The target was a bacterial demethylmenaquinone methyltransferase, the enzyme that adds a methyl group to complete the synthesis of menaquinone (vitamin K2). The site in question was a largely hydrophobic surface formed by several helices and bordered by loops and strands.

The target had the sequence: MRSQHERESSEQAEVTKRYDRMARVYDLYDAPMEIMGTKKRRVELLTNAHGSVLEVGVGTGKNLRHYAPEVRVTGIDVSTQMLARARRRAESLRQQSTLMAGDVQDLPFDDDSFDTAVGTCVFCSVADPVQGLRELGRVVKPGGRILLLEHVRPRNPILGRLADLVTVFTRRVFGFRANRRTEENVVSAGLEIVDVVRTGVWRTIIAHPPTTPQ

The starting design, a helical minibinder of 92 residues, had the sequence: SPLLRAFVALLAAFQDFDRAFGGPEDEGTGEERYLQRAYRRYARRDEAGIPPGDSREDREDVAVARLHDLLDDAFFIIFLLFQLALAAERAQ

Predicted complex (target, then binder):
Amino acid sequence: MRSQHERESSEQAEVTKRYDRMARVYDLYDAPMEIMGTKKRRVELLTNAHGSVLEVGVGTGKNLRHYAPEVRVTGIDVSTQMLARARRRAESLRQQSTLMAGDVQDLPFDDDSFDTAVGTCVFCSVADPVQGLRELGRVVKPGGRILLLEHVRPRNPILGRLADLVTVFTRRVFGFRANRRTEENVVSAGLEIVDVVRTGVWRTIIAHPPTTPQ
Amino acid sequence: SPLLRAFVALLAAFQDFDRAFGGPEDEGTGEERYLQRAYRRYARRDEAGIPPGDSREDREDVAVARLHDLLDDAFFIIFLLFQLALAAERAQ
């Protein structure tokens, strides 16, 4: 019987394969989410990014154009096909950013390396979102910011149960869950929530790494 | 394809819904202006962390906000179901 770590690692590998296959058409499938207002929410959230910025789940690079010009962006994604599109977008925008393959659950960066971390629509796909959020807390400097835009399980009981059912299929087809509990996961990861904006299933969260010293 | 046409219609319906609650106050019908004002009052208080009071206006603002969130959640679920249907069609 596989350990929990082995099951989570295998699930993450399956997510990577799905995103690799979908990278070419991903923006087409995501265009309706843009129209449903994720672009507006992303733009508003990203005004809070400053200094050295780590973006996890950079995908095809939709956020890159919205960062202030002085921000230094390091982007990470598990999918090399997504990164190829993100690099083309960065070149088209004449933006200098460092884009690399990696897994938010085990970031290849030292503690306290970044002023800001950003994740938009990424923790729905991460096998262990609490571990991924802990890694953001680790790599962000004390007093730094963690900026999240995520969709969560609907609060309405009937729609919440529908999201649970839909998740069975979206996990298999697209590799994401529609029923995440991101506010709870942020707290479980030890992060300090500073601000939350709630609109239906959407959450815009500003958090800090824990301020308590060892 | 008929599924793609349904998808486009769904997106248009969402845009009408979003305009009804988030559109400019001076461009809407009387009913749209009411919804927009009620939703904006609620959103400002919620962002500030101020709980709604017991006045009739506050109860109406909460009801409008709950209606908005219910519809927004429903569009999200329907949209996910549509994406699954498109994926199934392409697999054939």

All structures and binding outcomes described here were predicted computationally, and none was measured.

In the starting model, the binder's third helix supplied most of the interface, running from the target loop at Gly200 and Val201 to the target's Phe174 and Tyr29. Its first helix lay against the target's Pro32, Ile35 and Met36. Each design was made by mutating the best binder so far, termed the parent sequence, and was compared with it.

The first design carried tyrosine in place of Leu84, a third-helix residue nestled among the target's Phe169, Thr170, Val173 and Phe174. This mutant was predicted to bind less avidly than the parent sequence and was set aside. No reliable binding geometry emerged, but the hydrophobic cluster plausibly had too little room for an aromatic ring and no good partner for a hydroxyl group.

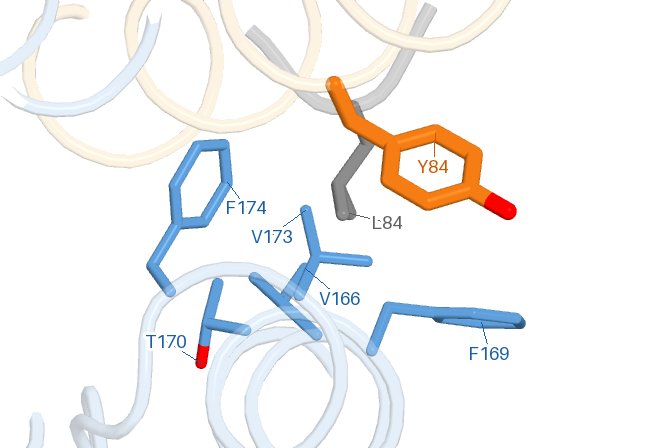
Tyrosine (orange) in place of the binder's Leu84 (gray), with target residues Val166, Phe169, Thr170, Val173 and Phe174 in blue. These views use one predicted model apiece and draw its polar contacts as dashes; some don't hold up in repeat predictions, and the text doesn't count them.

The next design had tyrosine in place of Ala74, also in the third helix, which only grazed the target's Leu159. For this mutation, the computed binding verdict was unfavorable, and alanine was retained. The variant could not be placed on the target with confidence. Since alanine contributed so little contact, the bulky ring may instead have disturbed the packing or seating of the helix.

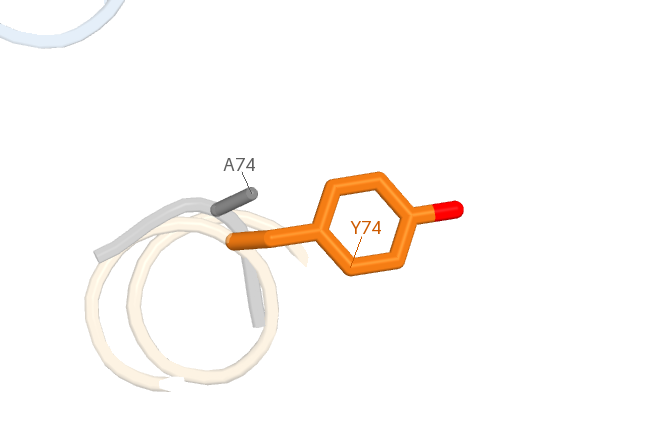
Tyrosine in place of the binder's Ala74, with no target residue near enough to be drawn.

Tryptophan was then introduced in place of Phe76, which lay in the middle of the third helix against the target's Met33, Met36, His151, Val201 and Trp202. The predicted verdict was an improved binder, which became the parent sequence. Tryptophan kept these partners except Met36, while the binder's Glu47 and Asp72 gained contacts with the target's Val197 and Gly200, respectively. The larger indole probably filled the pocket more completely and may have settled the binder closer to the neighboring strand and loop.

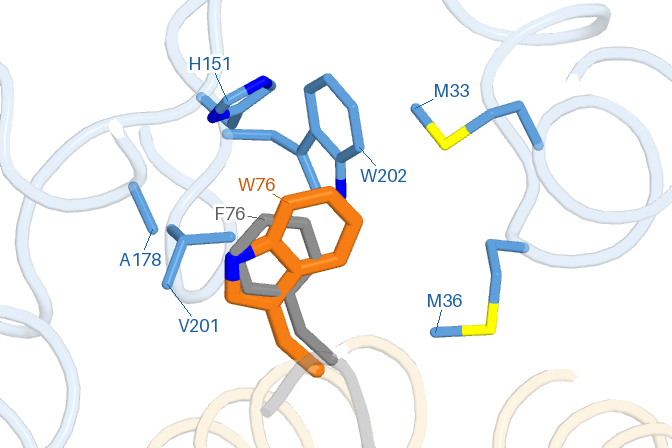
Tryptophan in place of the binder's Phe76, among target residues Met33, Met36, His151, Ala178, Val201 and Trp202.

The binder was next modified with valine in place of Glu47, the second-helix residue now resting on the target's Val197. Its predicted affinity held steady, and the parent sequence was kept. Valine made no persistent contact with the target, which suggested that the packing of glutamate at this edge was worth little.

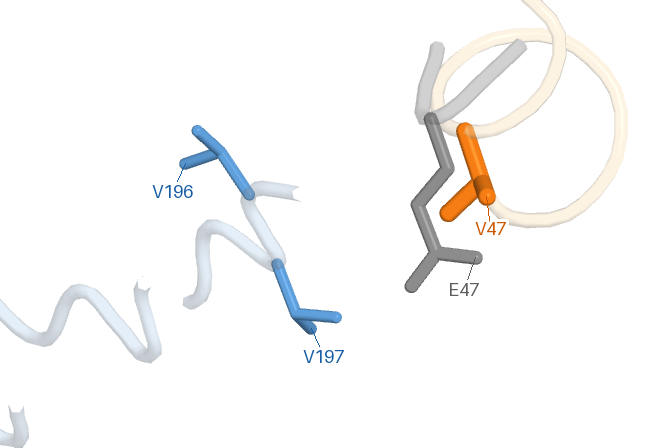
Valine in place of the binder's Glu47, near target residues Val196 and Val197.

Another design put valine in place of Leu84, which still contacted the target's Phe169, Thr170, Val173 and Phe174. The mutant was expected to bind about as well as the parent sequence, so leucine stayed. Valine reached only Phe169. The binder's Glu47 also left the target's Val197, and its Asp69 lost a hydrogen bond to the target backbone at Gly200. The cluster apparently tolerated a smaller aliphatic side chain more readily than the larger tyrosine.

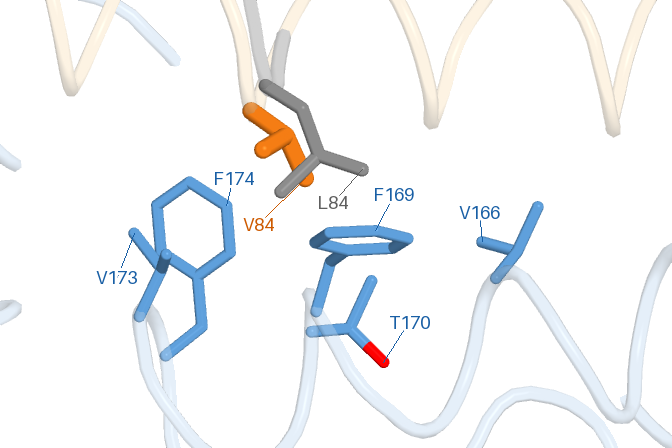
Valine in place of the binder's Leu84, beside target residues Val166, Phe169, Thr170, Val173 and Phe174.

Proline was then tried in place of Ala74, whose contact with the target's Leu159 remained marginal. Here the computed binding verdict was strongly unfavorable, and the mutation was dropped. The model yielded no dependable complex. Proline lacks the amide hydrogen needed for helical hydrogen bonding, so it probably distorted the binder's principal contact helix. Together with the tyrosine result, this pointed to a need for a small, helix-favoring residue.

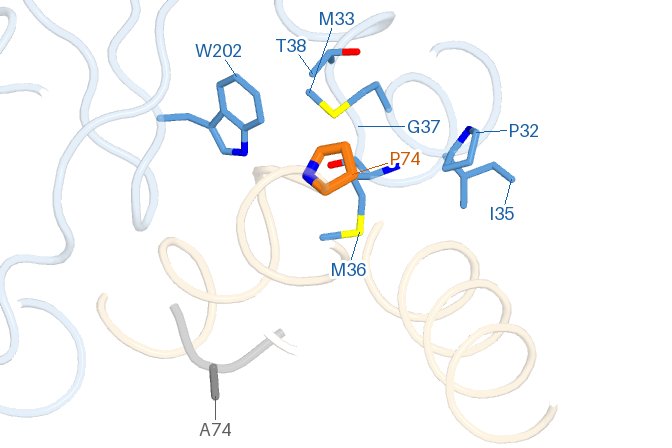
Proline in place of the binder's Ala74, laid onto the parent's pose, with target residues including Pro32, Met33, Met36 and Trp202.

The following design combined glutamine in place of Ala43 with tyrosine in place of Arg90. In the parent sequence, Ala43 in the second helix had no stable target contact, and Arg90 at the end of the third merely brushed the target's Val25 and Leu28. The variant was predicted to be an improved binder, and both mutations were carried forward. Gln43 formed a hydrogen bond with the target's Thr199, whereas Tyr90 only skimmed the target's Arg24 and Val25. The new bond offered a plausible explanation, but neither mutation was tested alone.

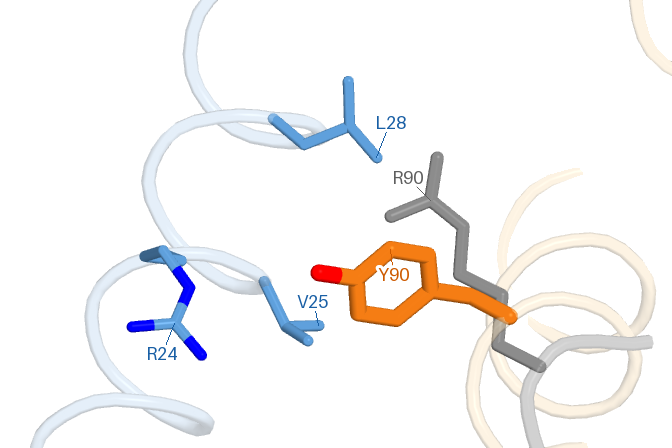
Tyrosine in place of the binder's Arg90, near target residues Arg24, Val25 and Leu28.

Isoleucine was next introduced in place of both Phe14 and Phe79. From the first helix, Phe14 had covered the target's Ile35 and Met36, and from the third, Phe79 had covered the target's Pro32, Met33 and Met36. With these mutations the modelled affinity fell, and neither was kept. Ile14 retained the same partners, but Ile79 lost Met33. The binder's Phe7 and Leu11 also lost the target's Pro32, although its Ile77 gained the target's Leu162. Smaller, β-branched side chains may have covered this methionine-rich patch less well, though their separate effects were unknown.

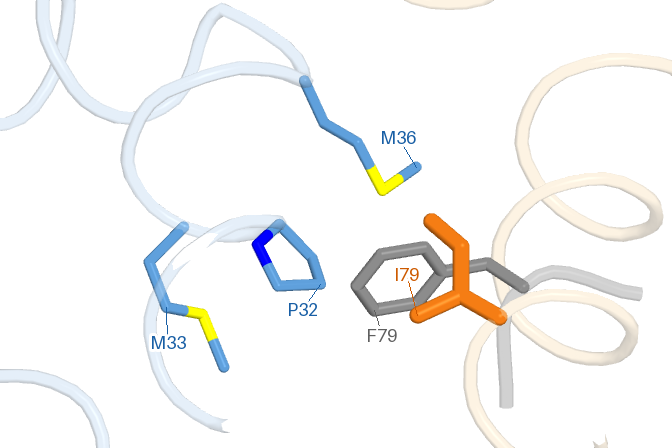
Isoleucine in place of the binder's Phe79, facing target residues Pro32, Met33 and Met36.

A further design paired leucine in place of Phe7 with glutamate in place of Tyr39. Phe7, in the first helix, rested on the target's Pro32, while Tyr39, in the second, lightly touched the target's Arg198 and Thr199. The mutant was predicted to bind far less avidly than the parent sequence and was discarded. Its contacts could not be assigned reliably. Loss of aromatic packing on proline or a disturbance of the binder's own fold could have been responsible, and the two mutations could not be disentangled.

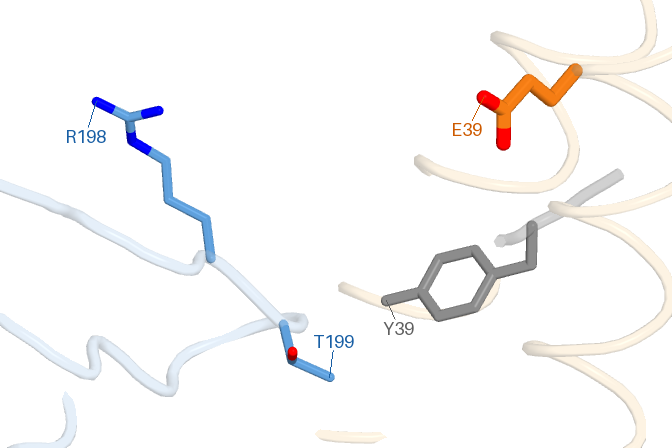
Glutamate in place of the binder's Tyr39, laid onto the parent's pose, with target residues Arg198 and Thr199.

Asparagine in place of Gln43 was then combined with phenylalanine in place of Leu84. The glutamine had been hydrogen-bonded to the target's Thr199, and the leucine had sat among the target's Phe169, Thr170, Val173 and Phe174. For this pair, the predicted binding verdict was strongly unfavorable, and the parent sequence stood. No trustworthy arrangement of the complex was obtained. Crowding by a ring at position 84 would agree with the tyrosine result, although the shorter amide at position 43 may also have fallen short of its partner.

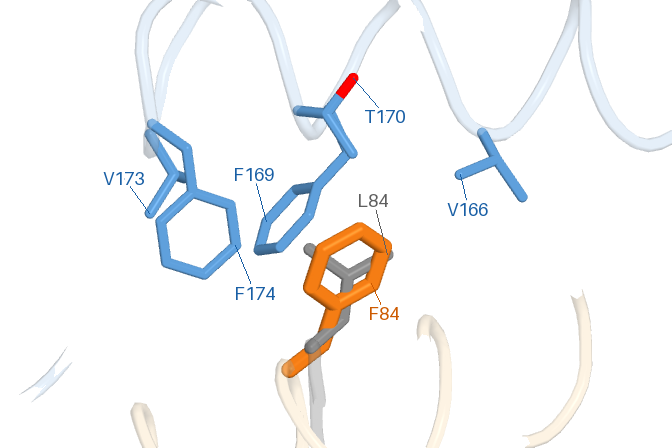
Phenylalanine in place of the binder's Leu84, beside target residues Val166, Phe169, Thr170, Val173 and Phe174.

The next design carried aspartate in place of Phe79, which lay across the target's Pro32, Met33 and Met36. The computed verdict was a severely impaired binder, and phenylalanine was retained. The variant had no well-defined position on the target. The mutation probably both removed a broad hydrophobic contact and required a carboxylate to shed its water against a nonpolar surface.

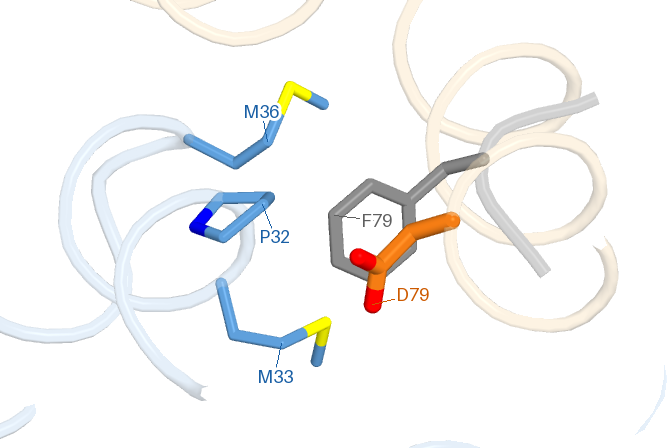
Aspartate in place of the binder's Phe79, facing target residues Pro32, Met33 and Met36.

The binder was then given leucine in place of Gly22, a first-helix residue with no lasting target contact. Its predicted affinity rose, and this design became the parent sequence. Leucine itself only grazed the target's Thr199. Elsewhere, the binder's Gln43 gained a hydrogen bond to the target backbone at Arg198, and its Asp73 met the target's Leu159, while its Phe14 and Gln83 lost packing on the target's Ile35 and Tyr29, respectively. The direct contact hardly explained the gain, which may have come from stiffening the helix by replacing a flexible glycine.

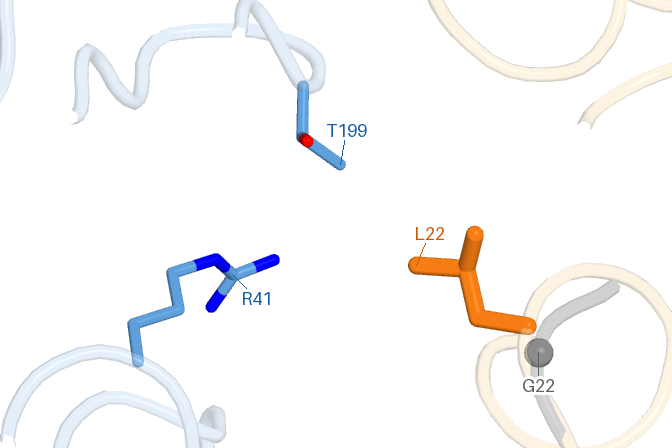
Leucine in place of the binder's Gly22, near target residues Arg41 and Thr199.

Glutamate was next tried in place of Asp73, a third-helix residue lying against the target's Pro154 and Leu159. The mutant was expected to bind more avidly than the parent sequence and replaced it. Glu73 contacted the target's Pro154 and Val201 and formed hydrogen bonds to the target backbone at Arg155 and Asn156. The binder's Asp69 and Leu70 gained packing on the target's Gly200 and Asn156, respectively, and its Asp72 gained a hydrogen bond to the target backbone at Val201. The extra methylene apparently brought the same charge within reach of the loop's amide groups.

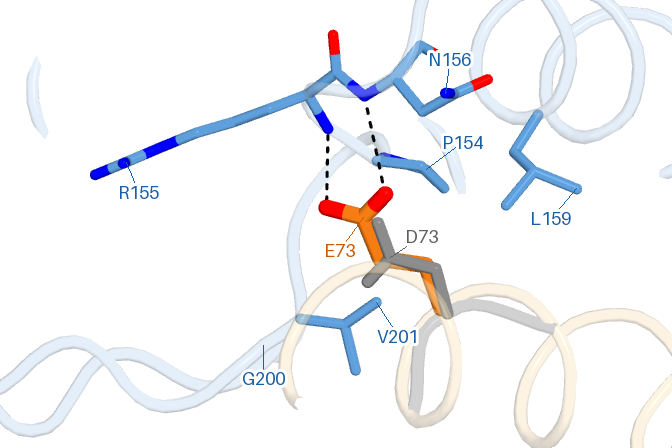
Glutamate in place of the binder's Asp73, with target residues Pro154, Arg155, Asn156, Leu159, Gly200 and Val201.

Another design had arginine in place of Glu47, which by now touched the target's Val197 and the similarly charged Asp195. For this charge reversal, the computed binding verdict was neutral, and glutamate stayed. Arginine kept both contacts and formed a salt bridge with the target's Asp195. As with valine, the position seemed to matter little, perhaps because water screened charges at the rim of the interface.

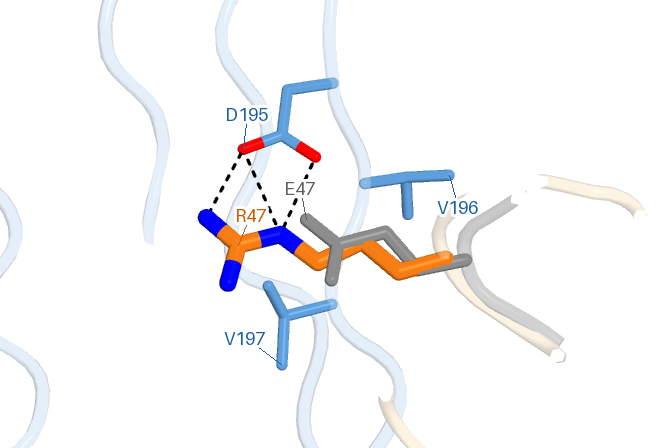
Arginine in place of the binder's Glu47, near target residues Asp195, Val196 and Val197.

Valine in place of Asp18 was then paired with alanine in place of Gln83. Asp18, in the first helix, formed a salt bridge with the target's Lys40. Gln83, in the third, was hydrogen-bonded to the target backbone at Leu28 and leaned on the target's Phe174. The predicted verdict was an impaired binder, and neither mutation was adopted. Val18 touched the target's Met36 and Ala83 still met Phe174, but both polar interactions were gone. The binder's Trp76 regained the target's Met36, while its Gln43 lost the target's Val197. The added nonpolar contact seemingly failed to repay these losses, although the cost could not be assigned to either mutation.

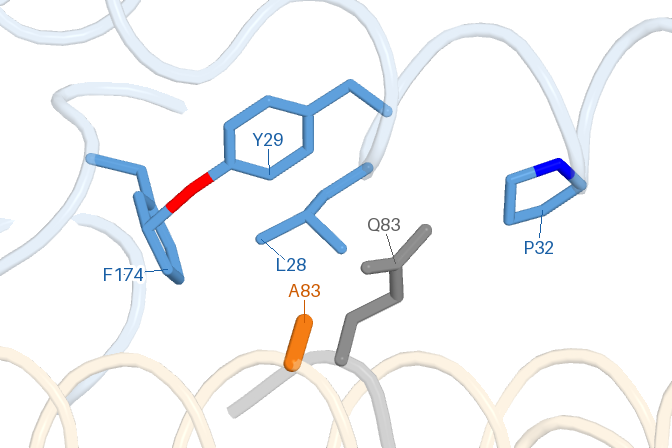
Alanine in place of the binder's Gln83, with target residues Leu28, Tyr29, Pro32 and Phe174.

The best design overall therefore carried leucine in place of Gly22, glutamine in place of Ala43, glutamate in place of Asp73, tryptophan in place of Phe76 and tyrosine in place of Arg90. It was predicted to bind far better than the starting design, and its interface was modelled with confidence.

Its sequence was: SPLLRAFVALLAAFQDFDRAFLGPEDEGTGEERYLQRAYRRYQRRDEAGIPPGDSREDREDVAVARLHDLLDEAFWIIFLLFQLALAAEYAQ

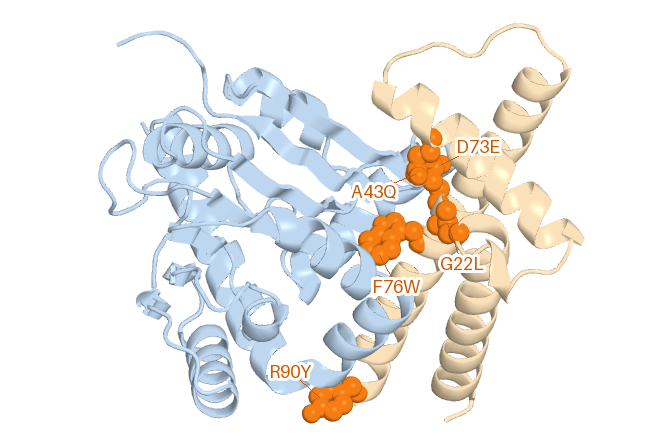
The whole final complex, with the target in pale blue, the binder in pale orange and the side chains that differ from the start as orange spheres.

Taken together, the predictions favored a binder whose third helix presented a closely fitted hydrophobic face. Tryptophan suited position 76, beside the target's His151 and Trp202, phenylalanine suited position 79, over the target's Pro32 and nearby methionines, and leucine or valine suited position 84. The first helix's Phe7 and Phe14 appeared worth keeping, though each was changed only alongside another residue.

Around this core, the predictions favored polar side chains long enough to reach the target backbone, most clearly glutamate at binder position 73, and they preferred leucine to glycine at position 22. Support for the binder's Asp18, Gln43, Gln83 and Tyr90 came only from paired mutations, while position 47 was indifferent even to a new salt bridge. The features to avoid in the binder, on this computed evidence, were an aromatic ring at position 84, a carboxylate at position 79, and a bulky or helix-breaking residue at position 74.